The starting design is a 113-residue nanobody (VHH) directed at a SnoaL-like domain-containing protein from Bacteroidota. All structures and binding changes described here are computer predictions, not lab measurements.

Target: MKKLLTAYVILFLGFTGLSAQSKNGFEKEKTEISTMLDAFNVAAAKADYNTYFNYFADESTFIGTDATEIWDKKAFMIWAKPHFDKKKTWNFTALKRNVYFSKDGKLAWFDELLDTQMKICRGSGVVEKINGSWKIRQYVLSMTVPNEVVDKVVAEKTPLEEVLIRQLKTK

Starting design: QVQLQESGGGLVQPGGSLRLSCAASGTSSGFYTAGWYRQAPGKERELVASIYSSGSTGYAESVEGRFTISRDNVKNTLYLQMNSLKPEDTAMYYCRDYLYNSWGQGTQVTVSS

Folding the sequences together gives this model.
């Protein structure tokens, strides 16, 4: 009876030890990035302009839900200023987030689902550790479309996006 | 493959006005989000005016109330109306199309008495 119990314990400890030590980088950094992205959303909700834009790297890009919204940091700051001054900003809450790292852990990319006034949006982008702090290099905000309503959404946006499609195809 | 060409720069006295134009070629799309930047000697390039897809506009504090950005997408042209010009407005002025990430080659504005 004692030999059988010893055999089970040895096998269990041996497998858990090997599995636990591989590919487990960056859990602290994952928490740091998630905390930063949550604080970034809170800064918008509080209309805290300086805190909000301090989360962006100086050379960074915001890509909005409209296909024509591709802005560098300064253009986004100018667009946002009147909304923040009037305290008429947005209040996004992260529902789910995944974070992934480069091999050296200095770049990360993420995807998240956000609870917004547009219902579920997907936020995604790239963050970089700069001078010991995580900064946003790119943030892409997209509305999601449930499969059940895709045809209705396509019908509604077609007149507007056919114009843009033709313009983007022009050489 | 959007190419941008600025024009309308020149020498003007303080308090004067200039209108810059930026013509887009290689596309018929016109401008969605676009901006005017300037660079004075020894300084970094700065954004002074933006126009957005919605038609809304925004300005740097240094030019607000004096400069007006507009566009004419029939002519594929972006404009900067500059009024009440000051010596500190002296710079090379560049237009930018954000969708294509394209820049013009610049037009010089010089404000001196």

Numbering runs sequentially along each chain, not by an antibody scheme.

The nanobody sits across two stretches of the target. On the first, binder Thr33, Tyr52 and Tyr98 gather around target Trp71, while binder Ser53 hydrogen-bonds to Thr68. Target Asp72 forms a salt bridge with binder Arg96 and a hydrogen bond with framework Tyr37, and framework Leu47 rests against target Lys74, Ala75 and Ile78. The second stretch is a helix near the target's C-terminus, whose Leu164, Gln167 and Leu168 are covered by binder Ser29, Tyr32, Leu99 and Tyr100.

Each candidate is made from the best design so far, called the parent, and compared with it.

## Candidate 1: positions 29 and 52

Ser29Asp with Tyr52Asp appears to greatly impair predicted binding. In the parent, Ser29 touches target Gln167, while Tyr52 lies against target Trp71 and Trp79 and hydrogen-bonds to the backbone of Ala75 and Trp79. The variant cannot be placed reliably on the target. A short carboxylate seems a poor substitute for a ring between tryptophans, but either change could be responsible.

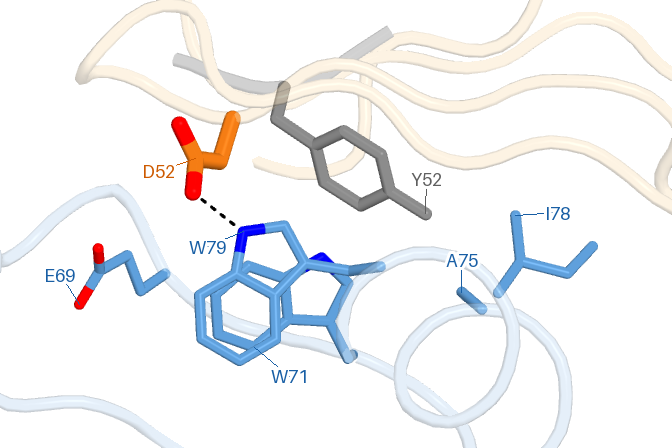
Tyr52Asp near target Trp71, Ala75 and Trp79, with the old side chain in gray, the new one in orange and target residues in blue. Each close-up shows one of several predicted models, with close polar atoms joined by dashes; some don't hold up in repeat predictions, and the text doesn't count them.

## Candidate 2: positions 53 and 58

The modelled grip of the Ser53Ala, Gly58Ala variant loosens sharply, and no dependable binding arrangement emerges. Alanine at 53 removes the hydroxyl that bonds to target Thr68. At 58 it adds a methyl where glycine only grazes target Ile78. The cause could be the lost bond, crowding or both.

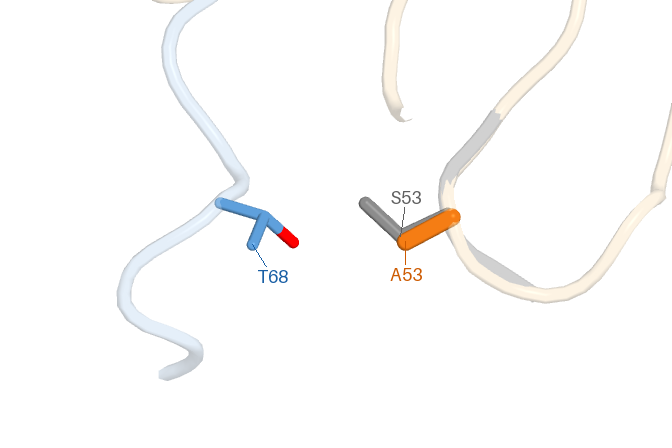
Ser53Ala beside target Thr68, overlaid on the parent's pose.

## Candidate 3: positions 52 and 99

Tyr52Phe and Leu99Phe, when placed in the parent, shift predicted binding very unfavorably. Phenylalanine keeps the ring at 52 but lacks the hydroxyl for bonding to the target backbone. At 99 it brings a larger, stiffer group to the spot where leucine meets target Leu168. The complex is too uncertain to show which change matters more.

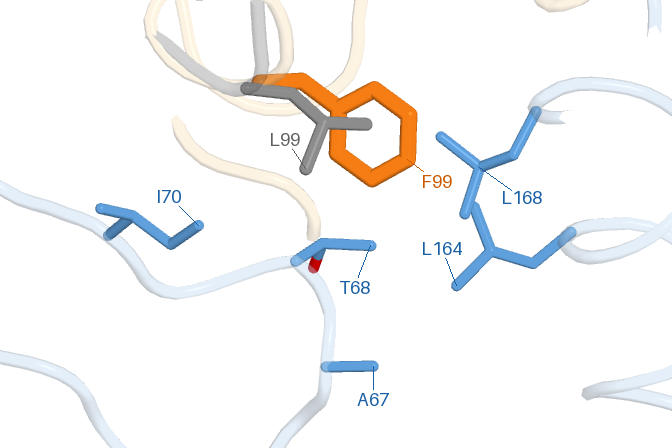
Leu99Phe near target Ile70, Leu164 and Leu168, overlaid on the parent's pose.

## Candidate 4: position 52

Tyr52Arg is predicted to make the nanobody a much looser binder, with no well-defined position on the target. Arginine can stack on tryptophan and donate hydrogen bonds, but it is flexible and charged. Since this change comes alone, it suggests that the site between target Trp71 and Trp79 prefers tyrosine's rigid ring and fixed hydroxyl position.

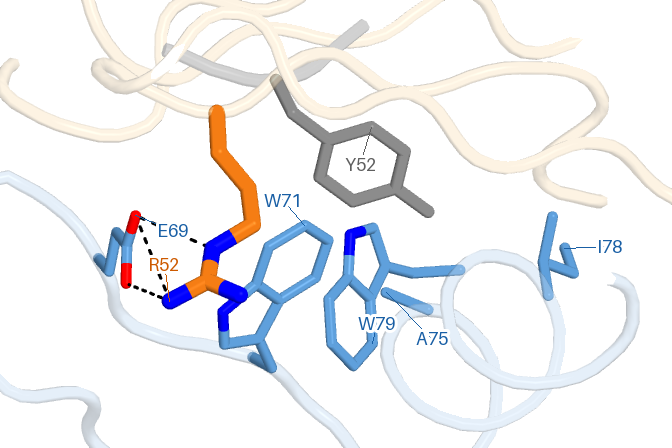
Tyr52Arg among target Glu69, Trp71, Ala75, Ile78 and Trp79.

## Candidate 5: position 53

Taken on its own, Ser53Thr appears to favor binding in the prediction. Serine and threonine alike hydrogen-bond to target Thr68, so the contacts do not explain the gain. Threonine's branched side chain may help steady this part of CDR2. Thr53 is carried forward.

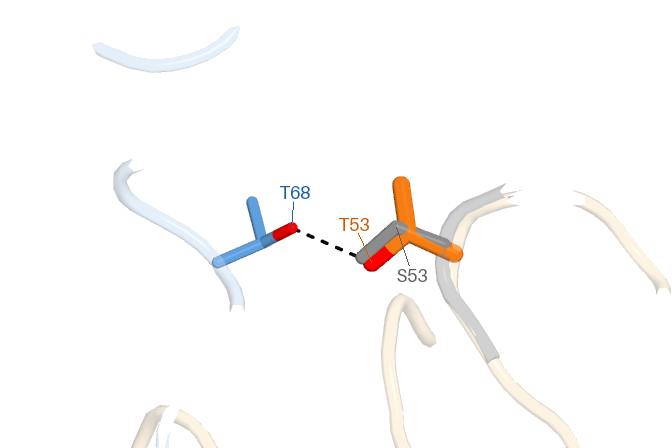
Ser53Thr next to target Thr68.

## Candidate 6: position 98

Tyr98Ile appears to severely impair computed binding. The parent's CDR3 tyrosine lies against target Trp71 and Ala75, whereas the variant finds no convincing fit. Isoleucine is hydrophobic but shorter and branched, so the reach and flat face of the ring probably matter here.

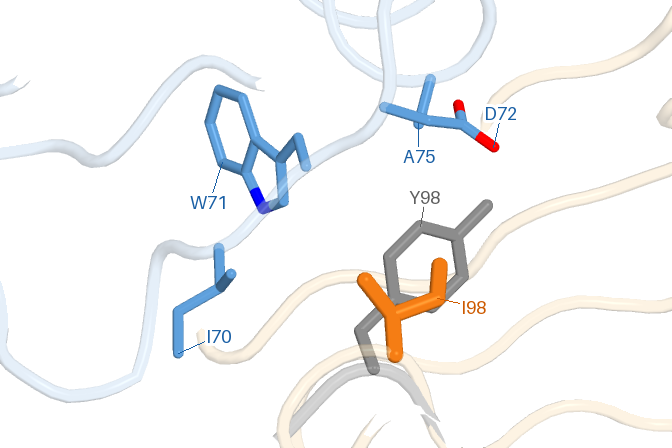
Tyr98Ile near target Trp71, Asp72 and Ala75, overlaid on the parent's pose.

## Candidate 7: position 29

The predicted grip of the Ser29Arg variant neither tightens nor loosens appreciably. Ser29 only brushes target Gln167 in this parent, and arginine makes fuller contact with it. That contact may be worth no more than the cost of ordering a long side chain. The parent keeps Ser29.

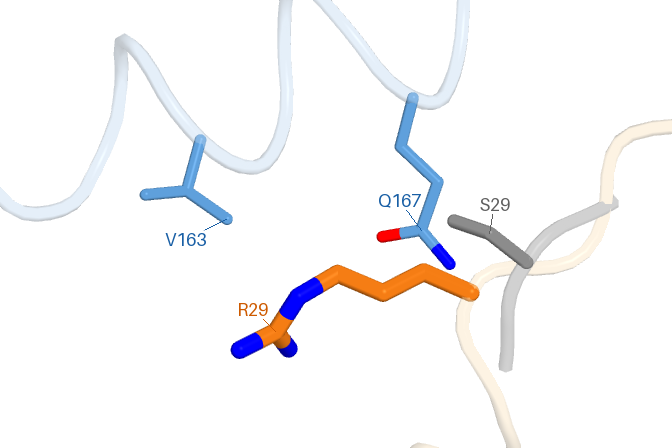
Ser29Arg beside target Val163 and Gln167.

## Candidate 8: positions 26 and 56

Gly26Pro and Ser56Gln, when placed in the parent, shift modelled binding favorably. In CDR1, Gly26 barely reaches target Lys171, whereas proline rests on Thr170 and may also stiffen the binder's loop. In CDR2, Ser56 has no consistent partner. The longer glutamine lies against target Trp79 and hydrogen-bonds to its backbone, its side chain and His83.

Both changes add contact, so neither can take sole credit. They join Thr53 in the new parent.

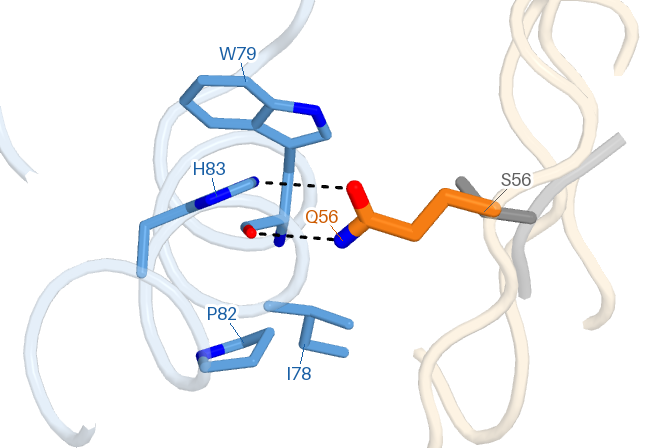
Ser56Gln near target Ile78, Trp79, Pro82 and His83.

## Candidate 9: position 58

Gly58Asp is expected to make the nanobody a far looser binder than the parent. Glycine just skims target Ile78, and with aspartate the binder's placement becomes uncertain. A charge beside that hydrophobic residue could be costly. Since alanine here also belongs to a poor candidate, limited room or a need for glycine's backbone freedom is plausible too.

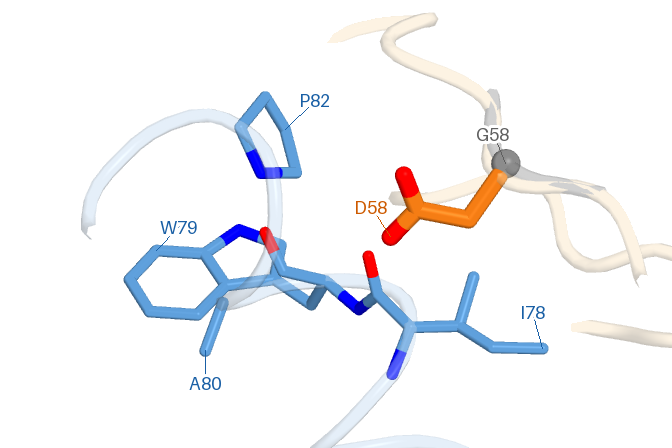
Gly58Asp near target Ile78, Trp79 and Pro82, overlaid on the parent's pose.

## Candidate 10: positions 33 and 56

Taken together, Thr33Tyr and Gln56Asn appear to strongly disfavor predicted binding. Thr33 touches and hydrogen-bonds to target Trp71, in a space that may be too small for tyrosine. Asparagine is a methylene shorter than Gln56 and may fall short of target Trp79 and His83. There is no trustworthy complex against which to check either idea.

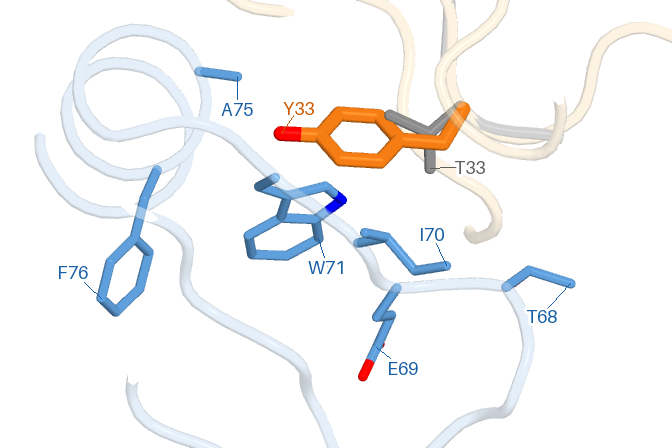
Thr33Tyr near target Thr68, Glu69 and Trp71, overlaid on the parent's pose.

## Candidate 11: position 52

Tyr52Arg, now in the parent carrying Pro26, Thr53 and Gln56, again appears to impair modelled binding heavily. The tyrosine's contacts with target Trp71, Ala75 and Trp79 give way to no clear binding mode. The gains made elsewhere apparently cannot cover for this replacement.

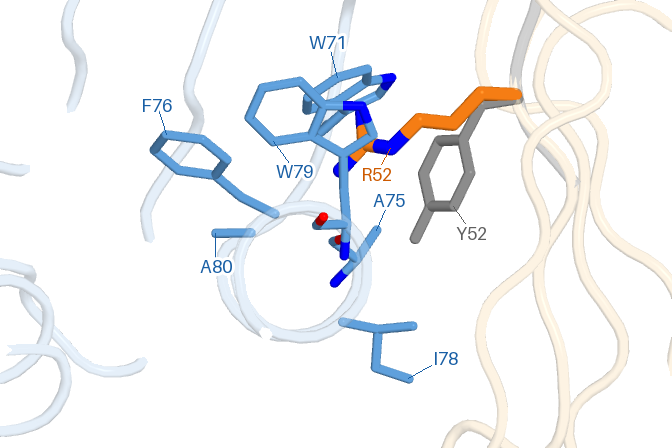
Tyr52Arg near target Trp71, Ala75 and Trp79, overlaid on the parent's pose.

## Candidate 12: position 33

The computed grip of the Thr33Ile variant loosens. Isoleucine still contacts target Trp71 and also reaches Glu69, but it cannot make threonine's hydrogen bond to Trp71. Both side chains are beta-branched, which suggests that a polar group is worth more here than extra hydrophobic surface. The parent is unchanged.

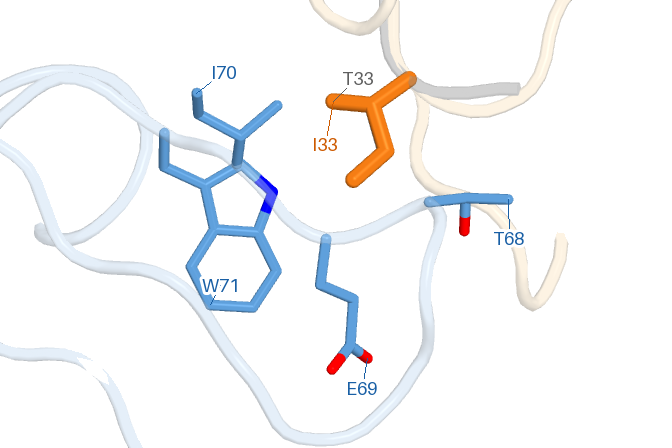
Thr33Ile beside target Thr68, Glu69, Ile70 and Trp71.

## Candidate 13: positions 33 and 100

Thr33Asn and Tyr100Phe, when placed in the parent, shift predicted binding favorably. Asn33 stays against target Trp71 but hydrogen-bonds to the side chain and backbone of Thr68 instead. Phe100 keeps the contact with target Leu168 and gives up tyrosine's bond to the Gln167 backbone.

Other residues adjust too. Binder Tyr52 gains contact with target Ile78, Thr53 loses its bond to target Thr68, and Gln56 loses its bonds to the side chains of target Trp79 and His83. Asn33 may simply be a better partner for Thr68, although neither change is tested alone. Both are carried forward.

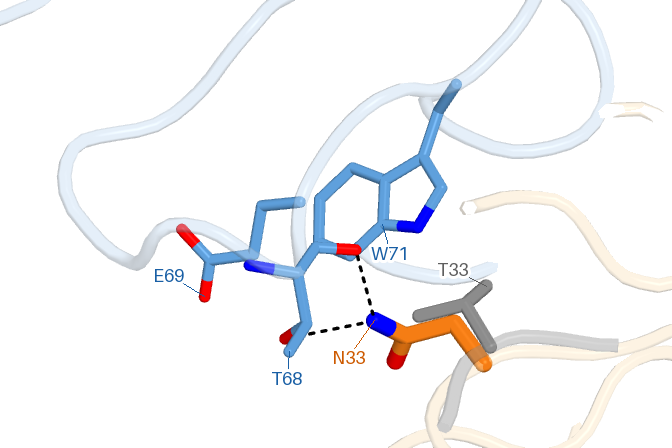
Thr33Asn beside target Thr68, Glu69 and Trp71.

## Candidate 14: positions 56 and 99

Gln56Phe with Leu99Trp is predicted to give a much looser binder, whose position on the target is unresolved. Phenylalanine cannot reproduce Gln56's hydrogen bond to the target's Trp79 backbone, and tryptophan is far bulkier than the leucine touching target Leu168. Crowding at 99 would also fit candidate 3, but each case includes a second change.

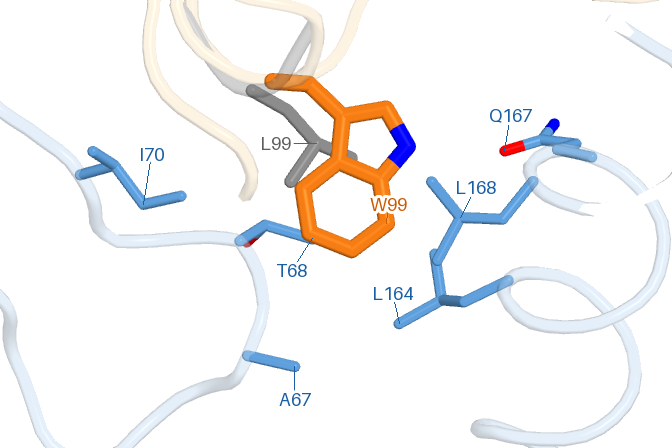
Leu99Trp near target Ile70, Leu164, Gln167 and Leu168.

## Candidate 15: positions 33 and 52

Taken together, Asn33Ser and Tyr52Gln appear to strongly disfavor binding in the model. Ser33 only grazes target Thr68 and Ile70, losing asparagine's hydrogen bonds. Gln52 still touches target Trp71 and Trp79 and bonds to Trp71, but loses the Ile78 contact and the backbone bonds to Ala75 and Trp79.

Elsewhere, binder Pro26 comes off target Thr170 and binder Tyr98 comes off Trp71. Binder Val2 picks up target Lys171, and Thr53 and Gln56 regain bonds to target Thr68 and Trp79, respectively. These additions apparently cannot offset a poorer fit around Trp71, and neither change is kept.

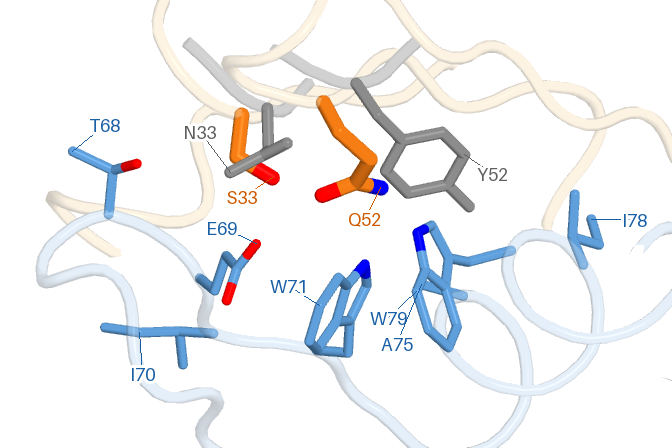
Tyr52Gln and Asn33Ser near target Thr68, Ile70, Trp71, Ala75 and Trp79.

## The resulting design and what the target favors

The best design is candidate 13, which carries Gly26Pro, Thr33Asn, Ser53Thr, Ser56Gln and Tyr100Phe. It is predicted to bind far better than the starting design, and its interface is modelled with confidence.

Final design: QVQLQESGGGLVQPGGSLRLSCAASPTSSGFYNAGWYRQAPGKERELVASIYTSGQTGYAESVEGRFTISRDNVKNTLYLQMNSLKPEDTAMYYCRDYLFNSWGQGTQVTVSS

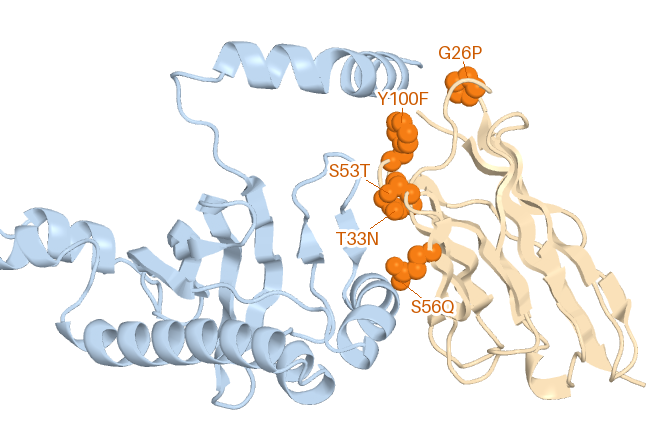
The whole final complex, with the target in pale blue, the binder in pale orange and side chains that differ from the start as orange spheres.

The predictions favor tyrosines at binder positions 52 and 98, set against target Trp71, with Tyr52 also reaching Trp79 and the helix backbone. Around them they favor polar side chains of suitable length: a compact hydrogen-bonding residue at 33, threonine at 53 and glutamine at 56. Along the target's C-terminal stretch, the best design puts Leu99 and Phe100 against Leu168, and Pro26 against Thr170 and Lys171. The support for Pro26, Asn33, Gln56 and Phe100 comes only from paired changes.

Binder Tyr37 and Arg96 remain paired with target Asp72, Leu47 covers Ala75 and Ile78, and Tyr32 spans Thr68, Leu164 and Gln167. These binder positions are never varied, so their importance is inferred from the structure alone.

The predictions argue against arginine at 52, isoleucine at 33 or 98, and aspartate at 58. With less certainty, they also discourage the other replacements tried for Tyr52 and Gly58, and aromatic bulk at 33, 56 or 99.